# Side-chain replacements in an antibody Fv designed against the NrdR ATP-cone domain

The target was the ATP-cone domain of the transcriptional repressor NrdR from Rhodopseudomonas palustris.

Target sequence: LTVIKRNGRRVPFDRDKLVRSVQISLRKRPVEPEKVEKMVSAIVRELESAGEAEISSEAIGEIVMEHLRKLDDVAYVRFASVYRNFREAKD

Starting Fv, with its heavy chain (HC) and light chain (LC) each numbered sequentially: VH: QVQLQESGAGLVKPSETLSLTCGVAGGSISGYTWSWIRQPPGKGLEWIGEIFFSRFTSYNPSLKSRVTISVDTSKSQFSLKLSSVTAADTAVYYCAREDRDLVREYGFSYWGQGTLVTVSS VL: DIQMTQSPSILSASVGDRVTITCRASQSVSFLLAWYQQKPGKAPTLVIYDATYVQSGVPSRFSGTESGTEFTLTISSLQPDDFATYYCQQDYPVPDTFGQGTKLEIK

This is the structural model for those sequences.
Amino acid sequence: LTVIKRNGRRVPFDRDKLVRSVQISLRKRPVEPEKVEKMVSAIVRELESAGEAEISSEAIGEIVMEHLRKLDDVAYVRFASVYRNFREAKD
Amino acid sequence: QVQLQESGAGLVKPSETLSLTCGVAGGSISGYTWSWIRQPPGKGLEWIGEIFFSRFTSYNPSLKSRVTISVDTSKSQFSLKLSSVTAADTAVYYCAREDRDLVREYGFSYWGQGTLVTVSS
Amino acid sequence: DIQMTQSPSILSASVGDRVTITCRASQSVSFLLAWYQQKPGKAPTLVIYDATYVQSGVPSRFSGTESGTEFTLTISSLQPDDFATYYCQQDYPVPDTFGQGTKLEIK
Repeated sequence: LTVIKRNGRRVPFDRDKLVRSVQISLRKRPVEPEKVEKMVSAIVRELESAGEAEISSEAIGEIVMEHLRKLDDVAYVRFASVYRNFREAKD
Repeated sequence: QVQLQESGAGLVKPSETLSLTCGVAGGSISGYTWSWIRQPPGKGLEWIGEIFFSRFTSYNPSLKSRVTISVDTSKSQFSLKLSSVTAADTAVYYCAREDRDLVREYGFSYWGQGTLVTVSS
Repeated sequence: DIQMTQSPSILSASVGDRVTITCRASQSVSFLLAWYQQKPGKAPTLVIYDATYVQSGVPSRFSGTESGTEFTLTISSLQPDDFATYYCQQDYPVPDTFGQGTKLEIK
């Protein structure tokens, strides 16, 4: 699976980077670590079931926010606040 | 560069409310997590609590019943109120900003210089 | 609360020494651990974030490691400016907790 970044660069999907982003958003939240792994696995399955070889980083962000909103409202806001500012990030 | 400055009364009587303000210069208050941390003289650091997005608070359970942290965005300030103080609340109080991006948690990257608050009759 | 236990509490060393300070968490804190340096009368300053990343402006002689619930701060060649108290801090579950501190002093 290839991720198309906002600047047009193509990078391989990095599951560990996804796990890290979710964990940072959930810091100090009463969410068990096993639920984090389940959420990441569900997101990966959703991306793979779409059948596309490439996906935008924006689409991944939206999927992550959908899952976080169901799991913890504060974590959703934490992720969203950084995600909207991420458009300039180089990695 | 972001600069933080604590202000407030340095002496508070037992049973009264400790009240501090942290002025934030050189940056936005929105989108960051703002914390209060204290250090009793000669001792270690204790996290008091934080506020995120001017509304989401988390407090140290040991202090939760007595702590309120709030933000005044129009003044670029956030504040701490600690009620019903005792001598055990004597400490240097620091305000701090926590930074992060999508994949990094940078910890408390900016600290105020600290202000000593003494609880005494 | 997660207890962060630092060892040693006091470390005496000479300029040029390689020193290691250890911080052990009572349960998993993931990679969300930071190290701070504090000199007398001053606010703490960030040294290491995310367990292993060196903060901007911190000399390269500082490094951090993570193995399970054990975290280390290493100074490869101790300099006079490095004598201070060091705190680890976890930032995953409420409340944030700090280690009790390690005072690094001149031998």

All structures and binding outcomes described here were predicted by computation, not measured.

## Around target R27 and K28

Trial 1 combined D to N at LC position 91 with V to T at LC position 94. LC D91 had formed salt bridges with target R27 and K28, and LC V94 had rested against K28. The pair was predicted to be neutral and was not kept. Both new residues only grazed the target, while HC R100 gained a hydrogen bond to target S81 that may have offset the losses.

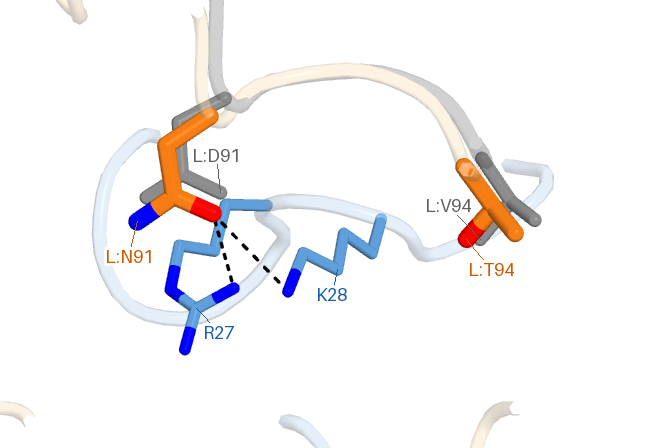
D to N at LC position 91 and V to T at LC position 94 near target R27 and K28, with old side chains gray, new ones orange and target residues blue. Here and below, any dashes link polar atoms that lie close in one sampled model; a bond that most other predictions lack is treated as absent in the text.

Trial 2 changed D to S at HC position 101 and E to L at HC position 105. HC D101 had brushed target I24 and V82, while HC E105 had lain against I24 and paired with target R27. Computed binding went up, making this the best design so far. HC S101 stayed peripheral, HC L105 packed against R27, and HC R100 gained a hydrogen bond to target S81, although HC E50 lost its salt bridge to R27. Nonpolar contact with the arginine may have suited this site better than another acid, but neither replacement was tested alone.

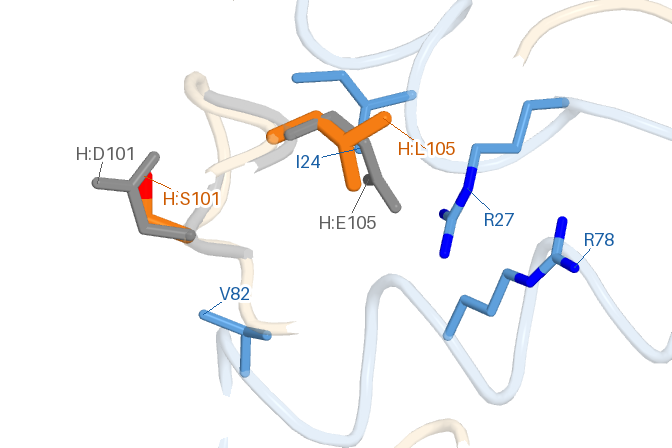
D to S at HC position 101 and E to L at HC position 105, with target I24, R27, R78 and V82.

## CDR-H1 and the base of CDR-L3

In trial 3, Y to N at HC position 32 replaced a ring that had skimmed target R87. The variant ranked level with the best design so far and was set aside. The asparagine made no lasting target contact, suggesting that the ring had contributed little.

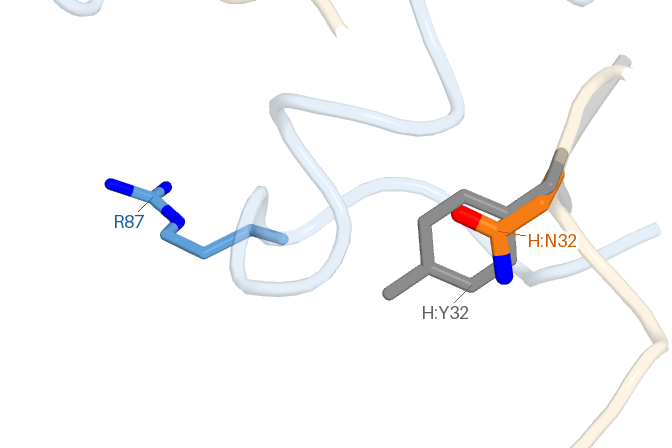
Y to N at HC position 32, with target R87.

Trial 4 changed D to Y at LC position 96, where the aspartate had lain against target K28 in a salt bridge. Computed binding went down sharply, and the replacement was dropped. The complex could not be modelled with confidence, so no contacts explained the result, though the ring may have been too bulky.

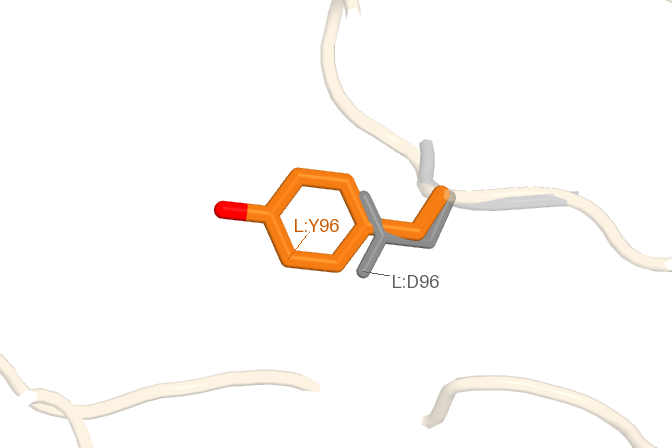
D to Y at LC position 96, with the previous binder superimposed on the new pose.

## CDR-H2 and the target helix at V74 to R78

Trial 5 changed F to Y at HC position 56, whose ring had covered target V74 and V77. The replacement was predicted to be neutral and was not retained. Tyrosine covered the same valines, and its hydroxyl apparently added nothing.

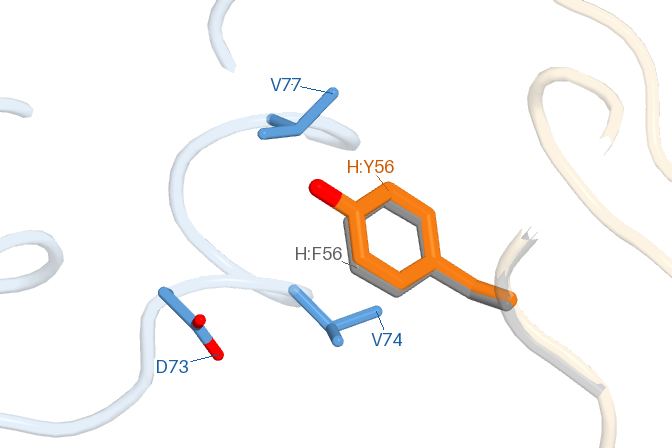
F to Y at HC position 56, with target D73, V74 and V77.

Trial 6 altered the same contact with target V74 and V77 through F to L at HC position 56. This variant was predicted to bind more weakly, so phenylalanine stayed. Leucine reached V77 but not V74, and HC R100 traded its hydrogen bonds to target S81 and the R78 backbone for one to target S25. Together with the tyrosine result, this suggested that spanning the hydrophobic patch took an aromatic ring.

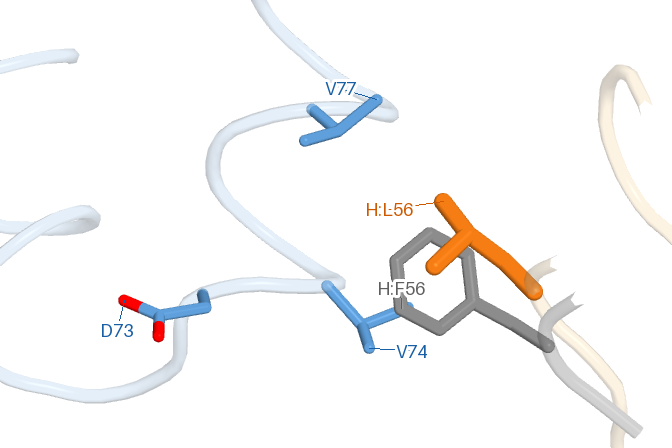
F to L at HC position 56, with target D73, V74 and V77.

In trial 7, F to L at HC position 52 replaced a ring lying on target V77 and R78. Computed binding held steady, and the variant was not kept. Leucine retained the R78 contact, which may have sufficed. HC R100 switched partners just as in trial 6, so that switch alone was unlikely to explain the earlier decline.

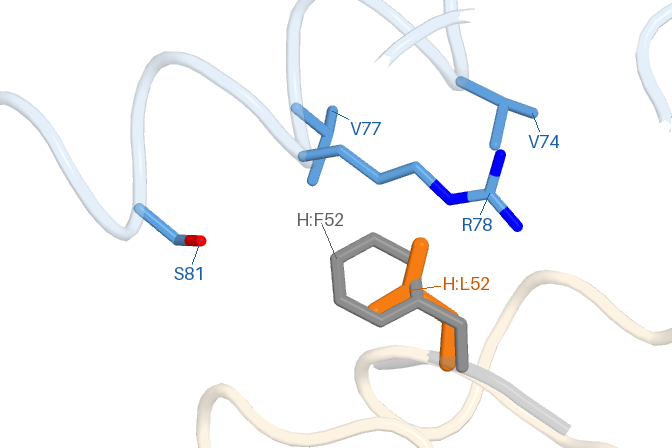
F to L at HC position 52, with target V74, V77, R78 and S81.

## CDR-L3 beside target K28

Trial 8 changed P to S at LC position 93, which had made only glancing contact with target K28. The variant was predicted to bind much more tightly and became the best design so far. Serine itself hardly engaged K28. Elsewhere, LC D50 gained a salt bridge to target R20 and HC L105 settled against target I24, while packing was lost from HC W47 and E50 to K28 and from LC Y92 to target Q23. Removing proline's backbone constraint may have let the Fv seat itself more favorably.

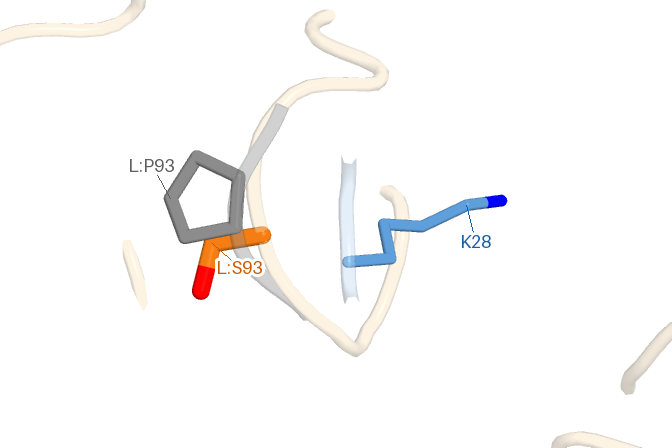
P to S at LC position 93, with target K28.

Trial 9 changed D to S at LC position 96, where the aspartate still formed a salt bridge with target K28. The replacement was predicted to be beneficial and was carried forward. Serine had no persistent target contact, but LC D91 now packed against K28 as well as pairing with its charge. With other acids serving that lysine, small size probably mattered more here than charge, which also fitted the result with tyrosine.

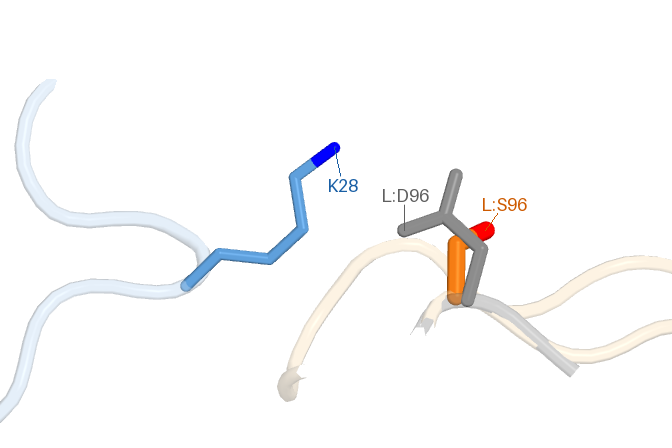
D to S at LC position 96, with target K28.

## CDR-H3 and neighboring loops

Trial 10 joined S to N at HC position 58 with D to E at HC position 99. Neither original residue had touched the target consistently. The pair ranked worse and was discarded. HC N58 just reached target K28 and R78, and HC E99 made no stable contact, so the contacts left the decline unexplained.

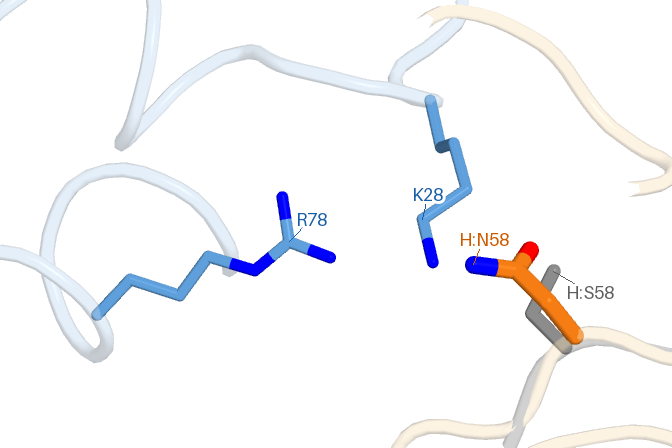
S to N at HC position 58, with target K28 and R78.

Trial 11 combined R to L at HC position 100 with D to Y at LC position 91. HC R100 had packed against target I24 and V82 and hydrogen-bonded to S25, close to the like charge of R27. LC D91 had formed salt bridges with target R27 and K28. The combination was predicted to be deleterious and was not kept. HC L100 lay against target R78 and V82, LC Y91 scarcely met the target, and HC E98 gained a salt bridge to K28. Lost polar contacts at either position could have outweighed the relief of charge repulsion.

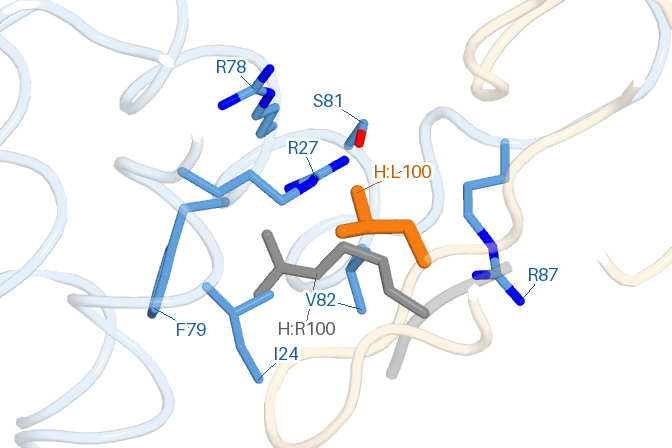
R to L at HC position 100, with target residues including I24, R27, R78 and V82.

In trial 12, the replacement was L to S at HC position 102. The leucine had nestled against target F79 and Y83, with its backbone hydrogen-bonded to target S21. Computed binding was essentially unchanged, and leucine stayed. Serine lost the packing but preserved the backbone bond, suggesting that the hydrophobic side chain was dispensable.

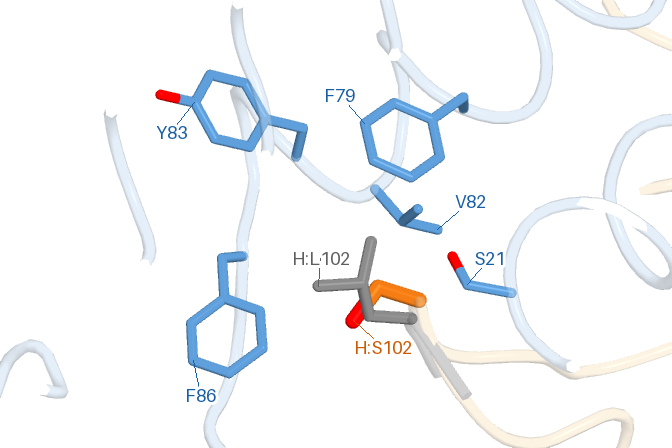
L to S at HC position 102, with target S21, F79, V82, Y83 and F86.

Trial 13 paired L to Y at HC position 102, again facing target S21, F79 and Y83, with S to D at LC position 30, which had hydrogen-bonded to target Q23. The variant ranked far worse and was dropped. HC Y102 pressed against S21 and F79 without the backbone bond, and LC D30 only brushed Q23. The larger ring may have displaced the loop backbone, but its effect could not be separated from the loss at Q23.

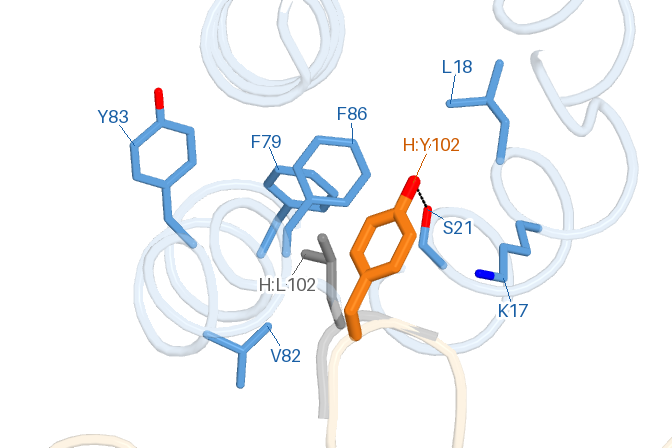
L to Y at HC position 102, with target residues including S21, F79 and Y83.

## Across the heavy-chain face

Trial 14 changed F to R at HC position 53, which had leaned on target V77. The replacement was predicted to be neutral and was not adopted. Arginine maintained that contact, probably because its aliphatic stem could stand in for the ring.

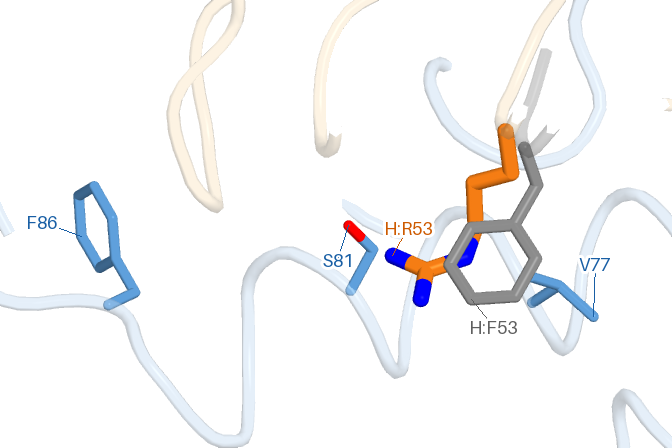
F to R at HC position 53, with target V77, S81 and F86.

Trial 15 combined S to G at HC position 28, which had no regular target contact, with R to N at HC position 104, which had sat near the like charge of target R20. The pair ranked about the same and was set aside. HC G28 stayed out of contact, and HC N104 grazed target R20 and I24. The apparent repulsion had perhaps cost little.

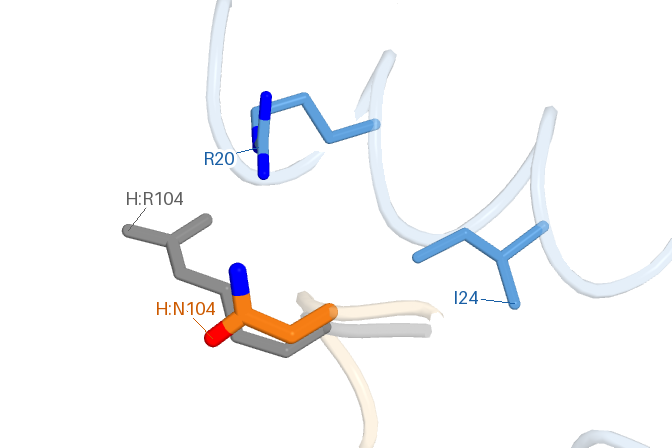
R to N at HC position 104, with target R20 and I24.

Trial 16 changed G to Y at HC position 31 and L to K at HC position 105. The glycine had lightly touched target S81, and the leucine had packed against target I24 and R27. Computed binding went down steeply, and neither replacement was kept. The Fv shifted on the target, with HC Y31 against target N85 and HC K105 still against I24 and R27. A positive charge beside R27, added bulk in place of glycine, or both may have been responsible.

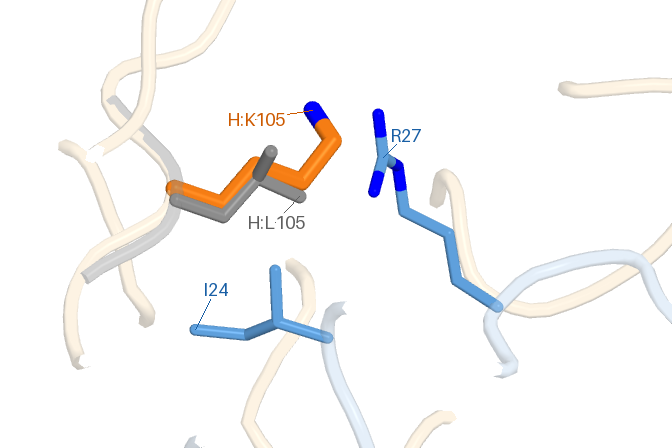
L to K at HC position 105, with target I24 and R27.

In trial 17, F to V at HC position 52 shortened the side chain lying on target V77 and R78. Computed binding stayed level, and phenylalanine was retained. Valine met target V74 instead, while HC F53 gained contact with target R78 and S81, and HC F56 with target D73. The neighboring rings may have compensated, and as with leucine, no aromatic side chain seemed necessary here.

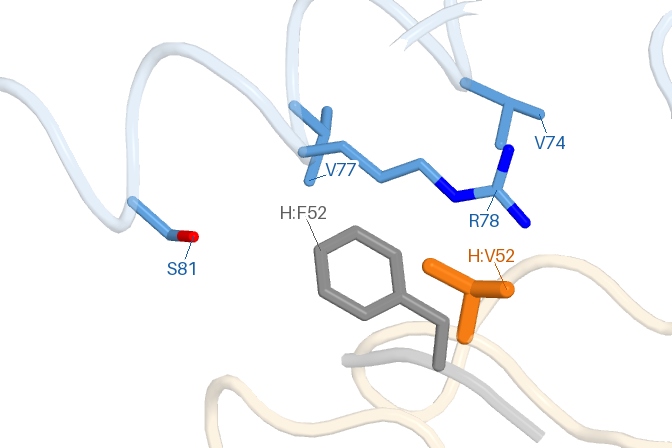
F to V at HC position 52, with target V74, V77, R78 and S81.

Trial 18 changed Y to K at HC position 32, which by then had no sustained target contact. The replacement was predicted to be neutral and was not kept. Lysine, like asparagine earlier, found no stable partner, consistent with a position at the margin of the interface.

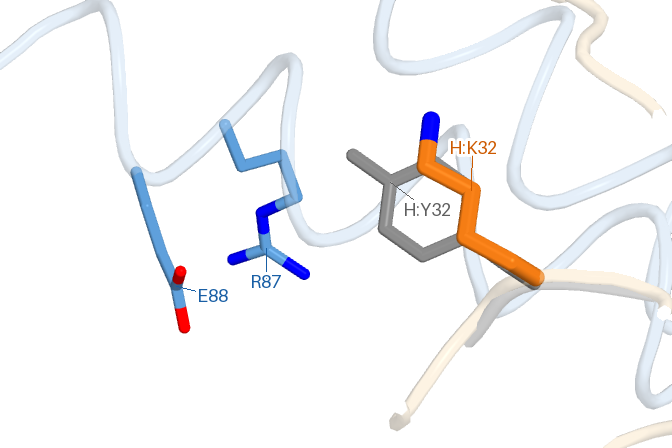
Y to K at HC position 32, with target R87 and E88.

## The whole interface

The best design overall came from trial 9 and ranked far better than the start. It carried D to S at HC position 101, E to L at HC position 105, P to S at LC position 93 and D to S at LC position 96.

Final sequence: VH: QVQLQESGAGLVKPSETLSLTCGVAGGSISGYTWSWIRQPPGKGLEWIGEIFFSRFTSYNPSLKSRVTISVDTSKSQFSLKLSSVTAADTAVYYCAREDRSLVRLYGFSYWGQGTLVTVSS VL: DIQMTQSPSILSASVGDRVTITCRASQSVSFLLAWYQQKPGKAPTLVIYDATYVQSGVPSRFSGTESGTEFTLTISSLQPDDFATYYCQQDYSVPSTFGQGTKLEIK

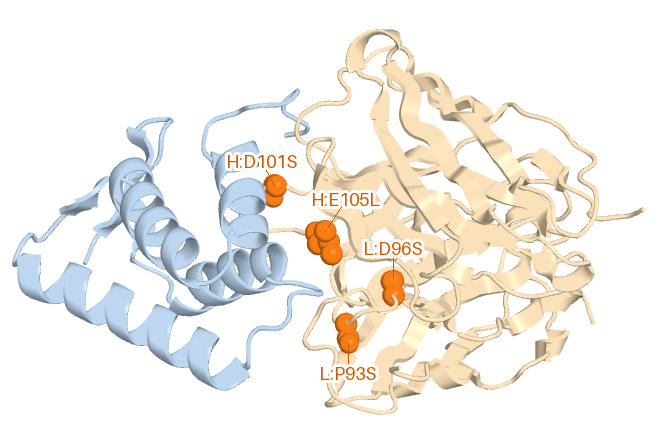
The final complex, with the target pale blue, the binder pale orange and side chains that differ from the start shown as orange spheres.

In the confidently modelled final complex, target R27 and K28 were held by the acids HC E50, HC E98 and LC D91, and by the backbone of LC Y92. The predictions did not favor maximizing negative charge around this basic loop. They favored serine at LC positions 93 and 96, and leucine at HC position 105 together with serine at HC position 101.

On target V74 and V77, the predictions favored an aromatic ring at HC position 56, whereas HC position 52 accepted smaller hydrophobic residues and HC position 53 accepted arginine. Along target S21 to S25, the favored design kept hydrogen bonds from HC R100, LC S30 and the backbone of HC position 102, where leucine or serine served, with LC F31 packed alongside.

The predictions argued against tyrosine at LC position 96 and leucine at HC position 56. On the less certain evidence of paired replacements, they also disfavored tyrosine at HC position 102 with aspartate at LC position 30, tyrosine at HC position 31 with lysine at HC position 105, asparagine at HC position 58 with glutamate at HC position 99, and giving up HC R100 and LC D91 together.